# Side-chain replacements in a minibinder against ribosomal protein bL17

The target is the bacterial large ribosomal subunit protein bL17.

Target sequence: MLHRKKGRKFGRKRDQHKALLKSMARSLILHEKIKTTHAKAKELAPYVEKLITRAKKNNLQAHRMIARVLDDKPRKKLVNEITKKYDKRQGGYTRITRLGARKSDSAQMAIIEFV

Starting binder sequence: QLEEMKKLAKEVEKEALKADKGELSIEELEKIAKKRMKEAVEKFGLKVPSEKFIKNPSNLKQMLIFVLLKLEKEIKRLEENQ

Modelled complex:
């Protein structure tokens, strides 16, 4: 690229980053276990755990917030299946297990899953 | 059709807020959840959790909220297509 487009770059990268987290959260909720880079797993864990904590409140405001992030299928699974497992648990709903480097680019890989 | 759906959504929202405040008995909440579930399916063809879901009383408020969110999503869809 001949030169960088600095101006509004910051806001656009944040939107793309939020979309990535939303997509990874969907995948984790649907499959309960996903493989990704360690950096993304560390970022995803608090994001998904916050969704679980909100789902436990089981009020209209919480459900509306969750609906902004998740479409119907992952949202139903989150609320009906995943959150019910942790009804009596306070935090620590995910686990990250390191897998070592990916051969293609040496990225540190990990598995994130519900405990 | 849209205006009827908007009116229903406003009514269900008020009921969900009362449920959040603990202002509805379990018996009242069960009657309301079944009524709104039936209306959503029969009048508007919306997909909601089955009646098996609300056999557990702890799920009654969640059913009402699911109905509300389905209504709100469909209203937005119809407004965007106008």
């Amino acid at each position: 690229m001949l030169h960088r487009k600095k101006g509004r770059k910051f806001g656009r990268k944040r939107d793309q980053h939020k979309a990535l987290l939303k997509s990874m959260a969907r995948s984790l909720i649907l499959h309960e276990k996903i493989k990704t880079t360690h950096a993304k797993a560390k970022e995803l864990a608090p994001y998904v755990e916050k969704l679980i904590t909100r789902a436990k409140k089981n009020n209209l405001q919480a459900h509306r917030m969750i609906a902004r992030v998740l479409d119907d299928k992952p949202r139903k699974k989150l609320v009906n299946e995943i959150t019910k497992k942790y009804d009596k648990r306070q935090g620590g709903y995910t686990r990250i297990t390191r897998l070592g480097a990916r051969k293609s680019d040496s990225a540190q890989m990990a598995i994130i899953e519900f405990v | 059709q849209l205006e009827e759906m908007k009116k229903l959504a406003k009514e269900v929202e008020k009921e969900a807020l009362k449920a959040d405040k603990g202002e509805l008995s379990i018996e009242e909440l069960e009657k309301i959840a079944k009524k709104r579930m039936k209306e959503a399916v029969e009048k508007f063809g919306l997909k909601v959790p089955s009646e098996k879901f609300i056999k557990n009383p702890s799920n009654l408020k969640q059913m009402l909220i699911f109905v509300l969110l389905k209504l709100e999503k469909e209203i937005k869809r119809l407004e965007e297509n106008q």

Every structure and effect described here is predicted, and none rests on measurement.

## 1. E72R

With the binder replacement E72R, predicted binding suffers severely. In the parent sequence, meaning the best design so far, E72 on helix 4 forms a salt bridge with target R64. With arginine there, the binder cannot be placed reliably on the target, plausibly because like charges now face each other. E72 is retained.

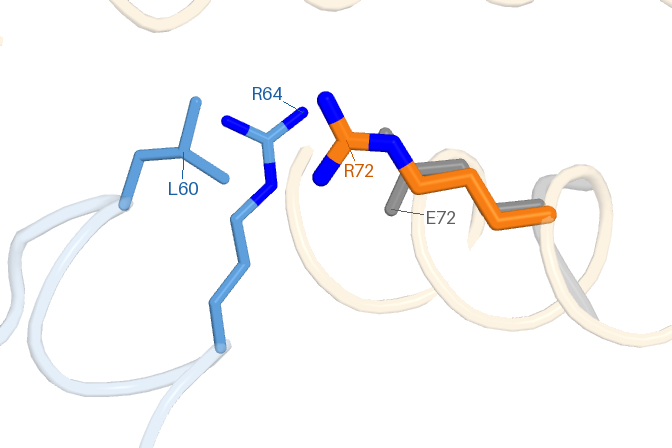
E72R laid onto the earlier design's pose, with the old side chain gray, the new one orange and target L60 and R64 blue. Dashes in these pictures mark polar contacts in a single prediction; some don't hold up in repeat predictions, and the text doesn't count them.

## 2. F53H

The F53H variant's computed affinity probably stays level with that of the parent sequence. F53, on helix 3, rests against target N80, whereas histidine finds no lasting partner. Binder S58 and Q62 gain hydrogen bonds to target N58, which may offset the loss. The replacement is not kept.

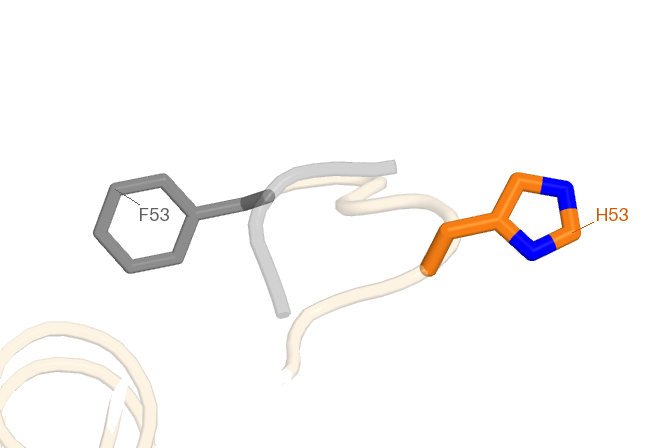
F53H, with the old binder laid onto the new pose and no target residue near enough to be drawn.

## 3. E72D

Per the model, E72D probably leaves recognition of the target intact. Aspartate preserves the salt bridge to target R64, although binder L69 loses its contact with target H63. Set beside E72R, this suggests that charge matters more than length at position 72. The parent sequence stands.

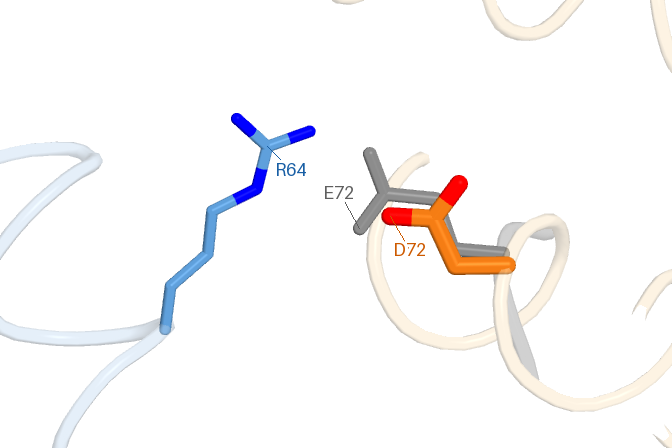
E72D beside target R64.

## 4. Q62E

Predicted affinity following Q62E turns out essentially unchanged. Q62, on helix 4, lies against target H63 and V79, while glutamate only grazes these and target N58 and N80. The glutamine's packing therefore seems to contribute little, but Q62 stays in the parent sequence.

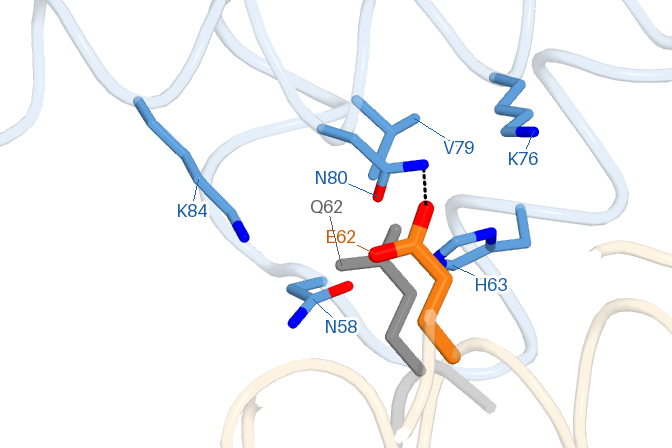
Q62E among target N58, H63, K76, V79, N80 and K84.

## 5. F53L

F53L has no appreciable effect on modelled binding. Leucine keeps the position hydrophobic but gives up the ring's contact with target N80. Nothing is gained elsewhere, which suggests that this contact is dispensable. The design is set aside.

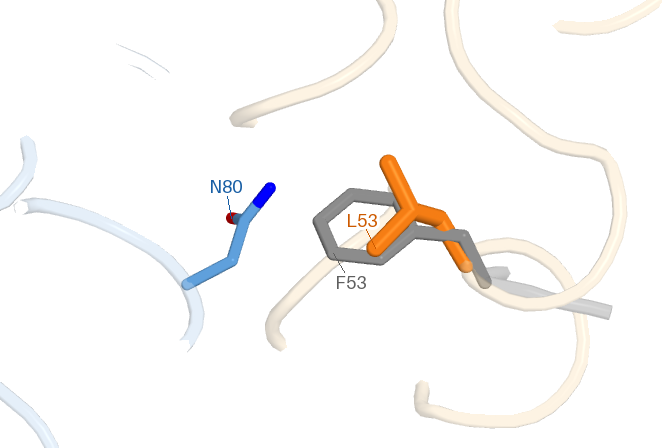
F53L near target N80.

## 6. L17N

As for L17N, predicted binding is largely unaffected. L17, on helix 1, makes a hydrophobic contact with target L60, which the polar asparagine hardly reaches. Binder I65 and L68 also cover that leucine and may suffice. L17 remains.

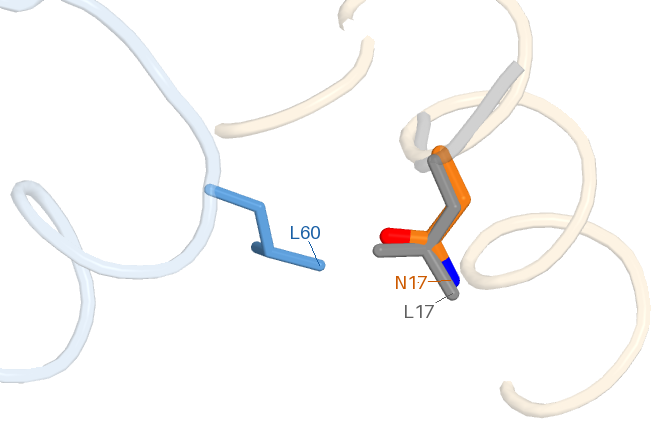
L17N beside target L60.

## 7. D20N

The D20N variant's computed affinity sinks far below that of the parent sequence. D20, on helix 1, sits against target N59 and hydrogen-bonds to the backbone of target L60. Asparagine does the same, so the contacts do not explain the drop. The lost negative charge may be responsible, since a carboxylate generally accepts hydrogen bonds more strongly than an amide does. D20 is retained.

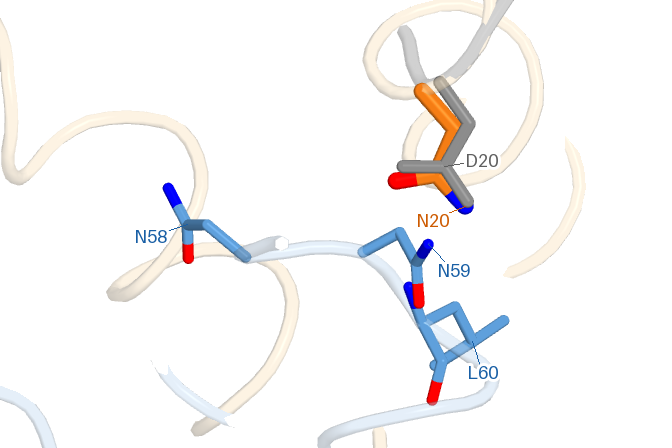
D20N with target N58, N59 and L60.

## 8. N59W

According to the model, the binder replacement N59W probably preserves recognition of the target. This helix 4 residue skims target K84 as asparagine and target N80 as tryptophan, so the large ring finds little to cover. Binder S58 and Q62 gain hydrogen bonds to target N58, while binder F53 loses touch with target N80. The parent sequence is unchanged.

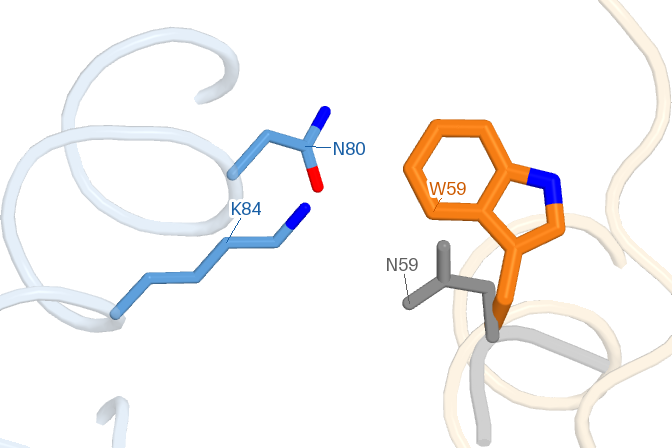
Binder N59W near target N80 and K84.

## 9. F53Q

Modelled affinity after F53Q comes out about the same. Glutamine could in principle hydrogen-bond to target N80, against which the phenylalanine rests, but it forms no persistent contact. It is not adopted.

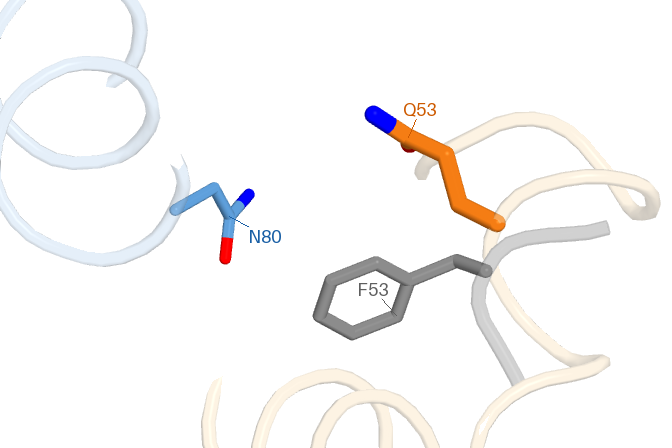
F53Q near target N80.

## 10. F53Y

F53Y makes no clear difference to predicted binding. Tyrosine keeps the ring against target N80 and adds a hydrogen bond to target E81. Binder P49 also meets target K76, and binder S58 hydrogen-bonds to target K84. Such polar contacts may do little more than replace bonds to water. F53 stays.

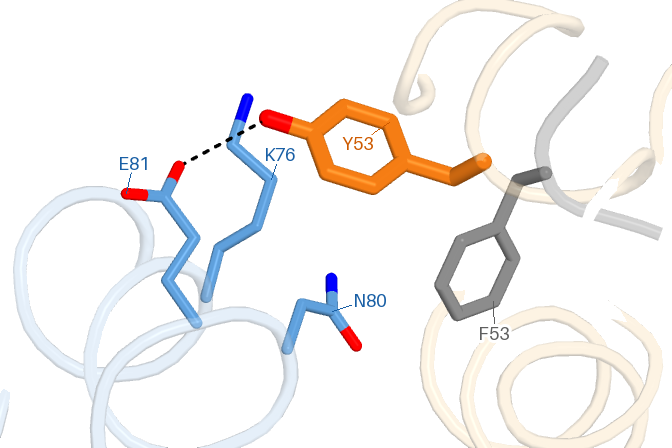
F53Y with target K76, N80 and E81.

## 11. S58E

In the case of S58E, computed binding is much as before. S58, on helix 4, only brushes target K84, and glutamate forms no stable salt bridge with it. A nearby opposite charge is apparently not enough to fix two flexible side chains together. The replacement is dropped.

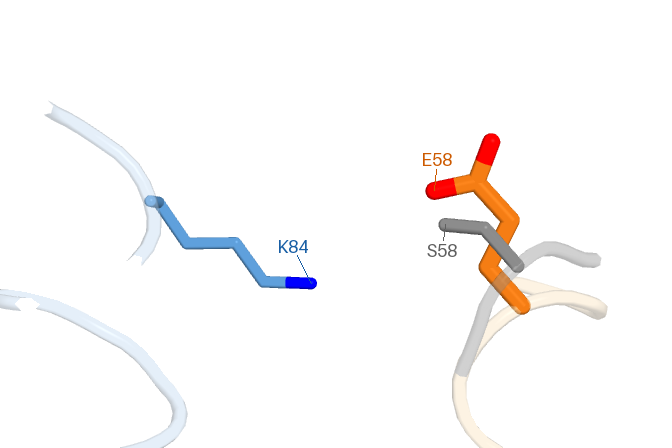
S58E near target K84.

## 12. F53A

The F53A variant's affinity is expected to stay level with that of the parent sequence. Alanine removes the ring, and with it the contact with target N80. This is the most direct sign that position 53 contributes little to the interface. The parent sequence stands.

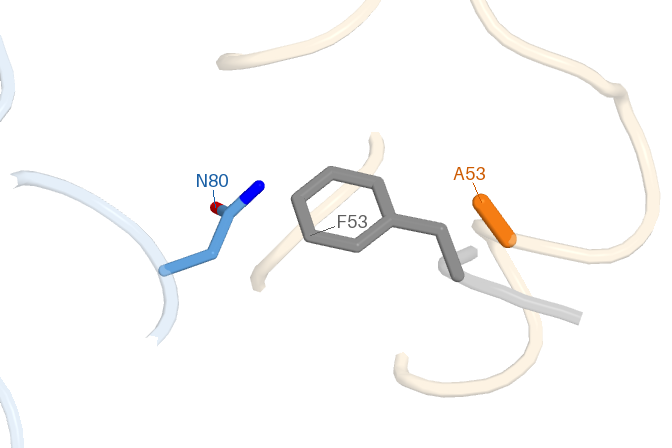
F53A near target N80.

## 13. L17K

In the model, L17K probably leaves target recognition undisturbed. Lysine makes only glancing contact with target L60, where leucine fits closely. As with asparagine, loosening this hydrophobic contact seems to cost little. L17 is kept.

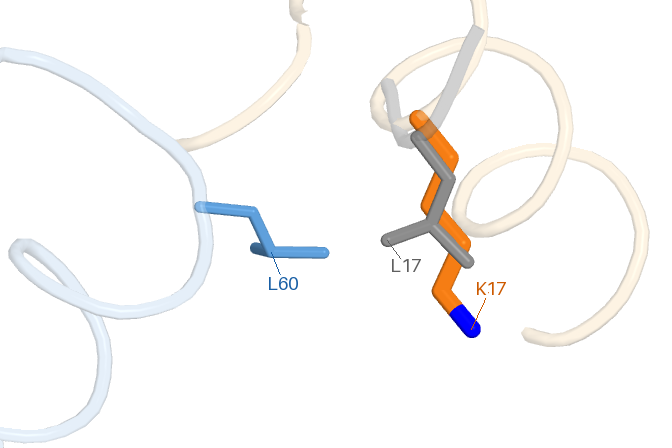
L17K beside target L60.

## 14. F53E

Predicted affinity following F53E proves roughly unchanged. Glutamate trades the ring's contact with target N80 for a faint approach to target K76, and binder Q62 gains a hydrogen bond to target N58. No salt bridge forms at position 53, which may be why the charge brings no benefit. The design is not carried forward.

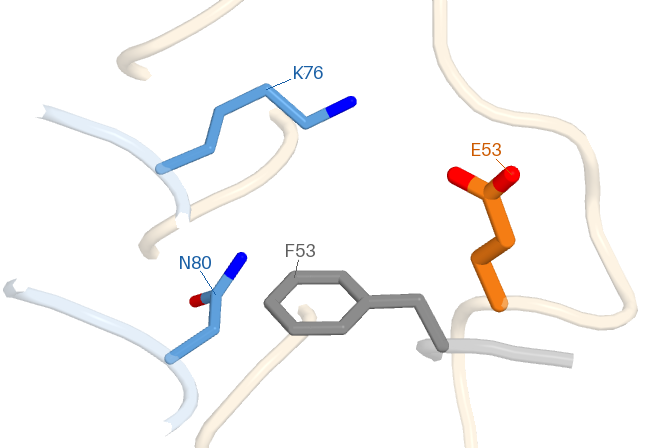
F53E with target K76 and N80.

## 15. Q62I

Q62I improves predicted binding. Glutamine lies against target H63 and V79, whereas isoleucine engages only H63. Elsewhere, binder P49 settles against target K76 and binder L69 loses contact with target R64. These contacts do not readily explain the gain, but a hydrophobic side chain may be cheaper to bury here than either glutamine or glutamate. This design becomes the parent sequence.

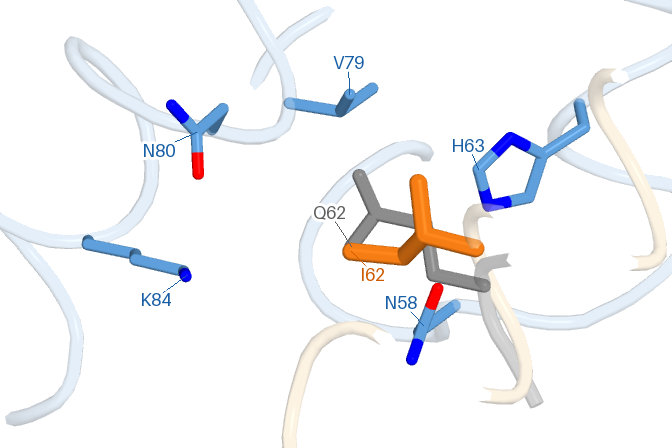
Q62I among target N58, H63, V79, N80 and K84.

## 16. E13G

With E13G added to the new parent sequence, modelled binding is essentially unaffected. E13, on helix 1, forms a salt bridge with target R64, and glycine makes no lasting contact. Binder E72 still pairs with that arginine and appears to be its more important partner. E13 remains.

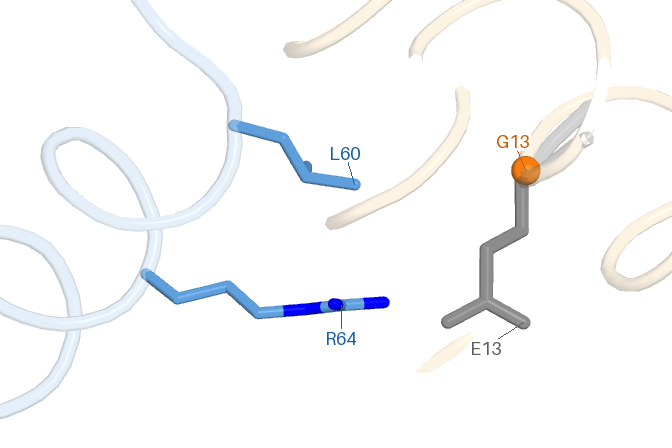
E13G with target L60 and R64.

## 17. P49E

The P49E variant's predicted affinity rises above that of the parent sequence. P49, in a binder loop, leans on target K76. Glutamate instead hydrogen-bonds to target N80, and the backbone of binder V48 gains a hydrogen bond to target K76. Binder I62 shifts from target H63 to V79, and binder I65 makes contact with target N59.

Removing the rigid proline may let the loop adjust, and a negative charge may suit this basic surface, but the design does not separate these effects. P49E joins Q62I in the parent sequence.

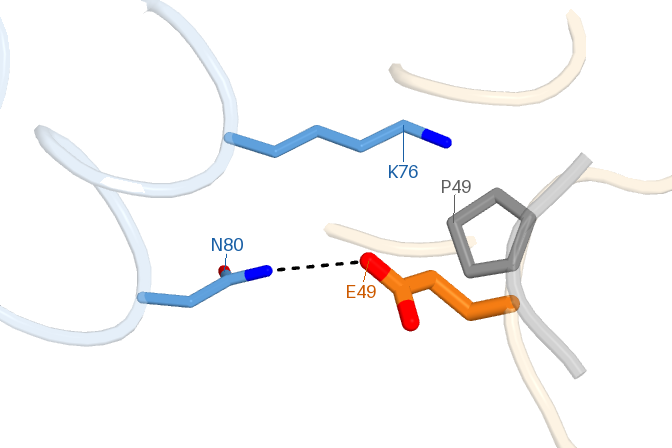
P49E with target K76 and N80.

## 18. F66L

Per the model, F66L greatly impairs recognition of the target. F66, on helix 4, nestles among target R75, K76, V79 and N80, while leucine makes only marginal contact with target R75 and N80. The broad ring probably covers the valine and the aliphatic stems of the basic side chains in a way that leucine cannot. F66 is retained.

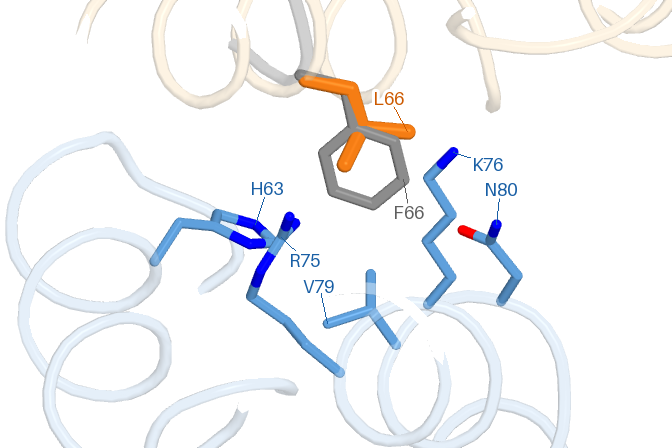
F66L among target H63, R75, K76, V79 and N80.

## The final design

The best design carries Q62I and P49E. Its predicted binding is far better than that of the starting binder, and its interface is modelled with confidence.

Final binder sequence: QLEEMKKLAKEVEKEALKADKGELSIEELEKIAKKRMKEAVEKFGLKVESEKFIKNPSNLKIMLIFVLLKLEKEIKRLEENQ

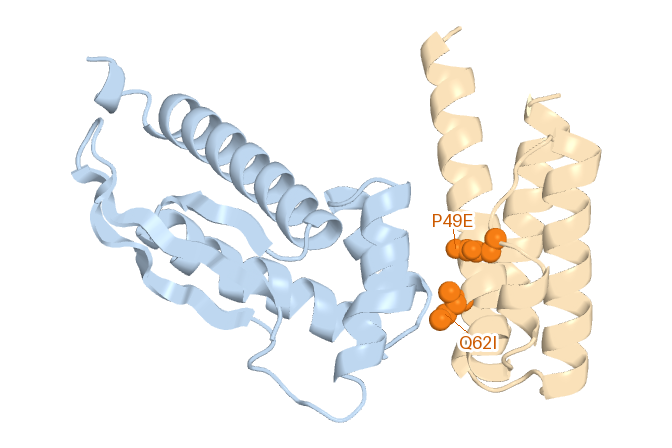
The final complex, with the target pale blue, the binder pale orange and the side chains introduced by P49E and Q62I as orange spheres.

## What bL17 wants from a binder

The predictions favor a hydrophobic face on binder helix 4, flanked by acidic residues. The most sensitive binder positions tested are 66, where phenylalanine far outperforms leucine; 20, where aspartate meets the backbone of target L60; and 72, where either acidic residue pairs with target R64. They also favor isoleucine at 62, which finally lies against target N58 and V79, and glutamate at 49, reaching target N80.

Binder I65, L68 and L69 complete the hydrophobic face, K61 hydrogen-bonds to the backbone of target N58, and K70 and K73 pair with target D72, although none of these positions is tested. Binder positions 13, 17, 53, 58 and 59 tolerate the single replacements tried, without predicted gain. The changes to avoid, on these predictions, are reversing the charge at 72, neutralizing the aspartate at 20 and trading the ring at 66 for a smaller aliphatic side chain.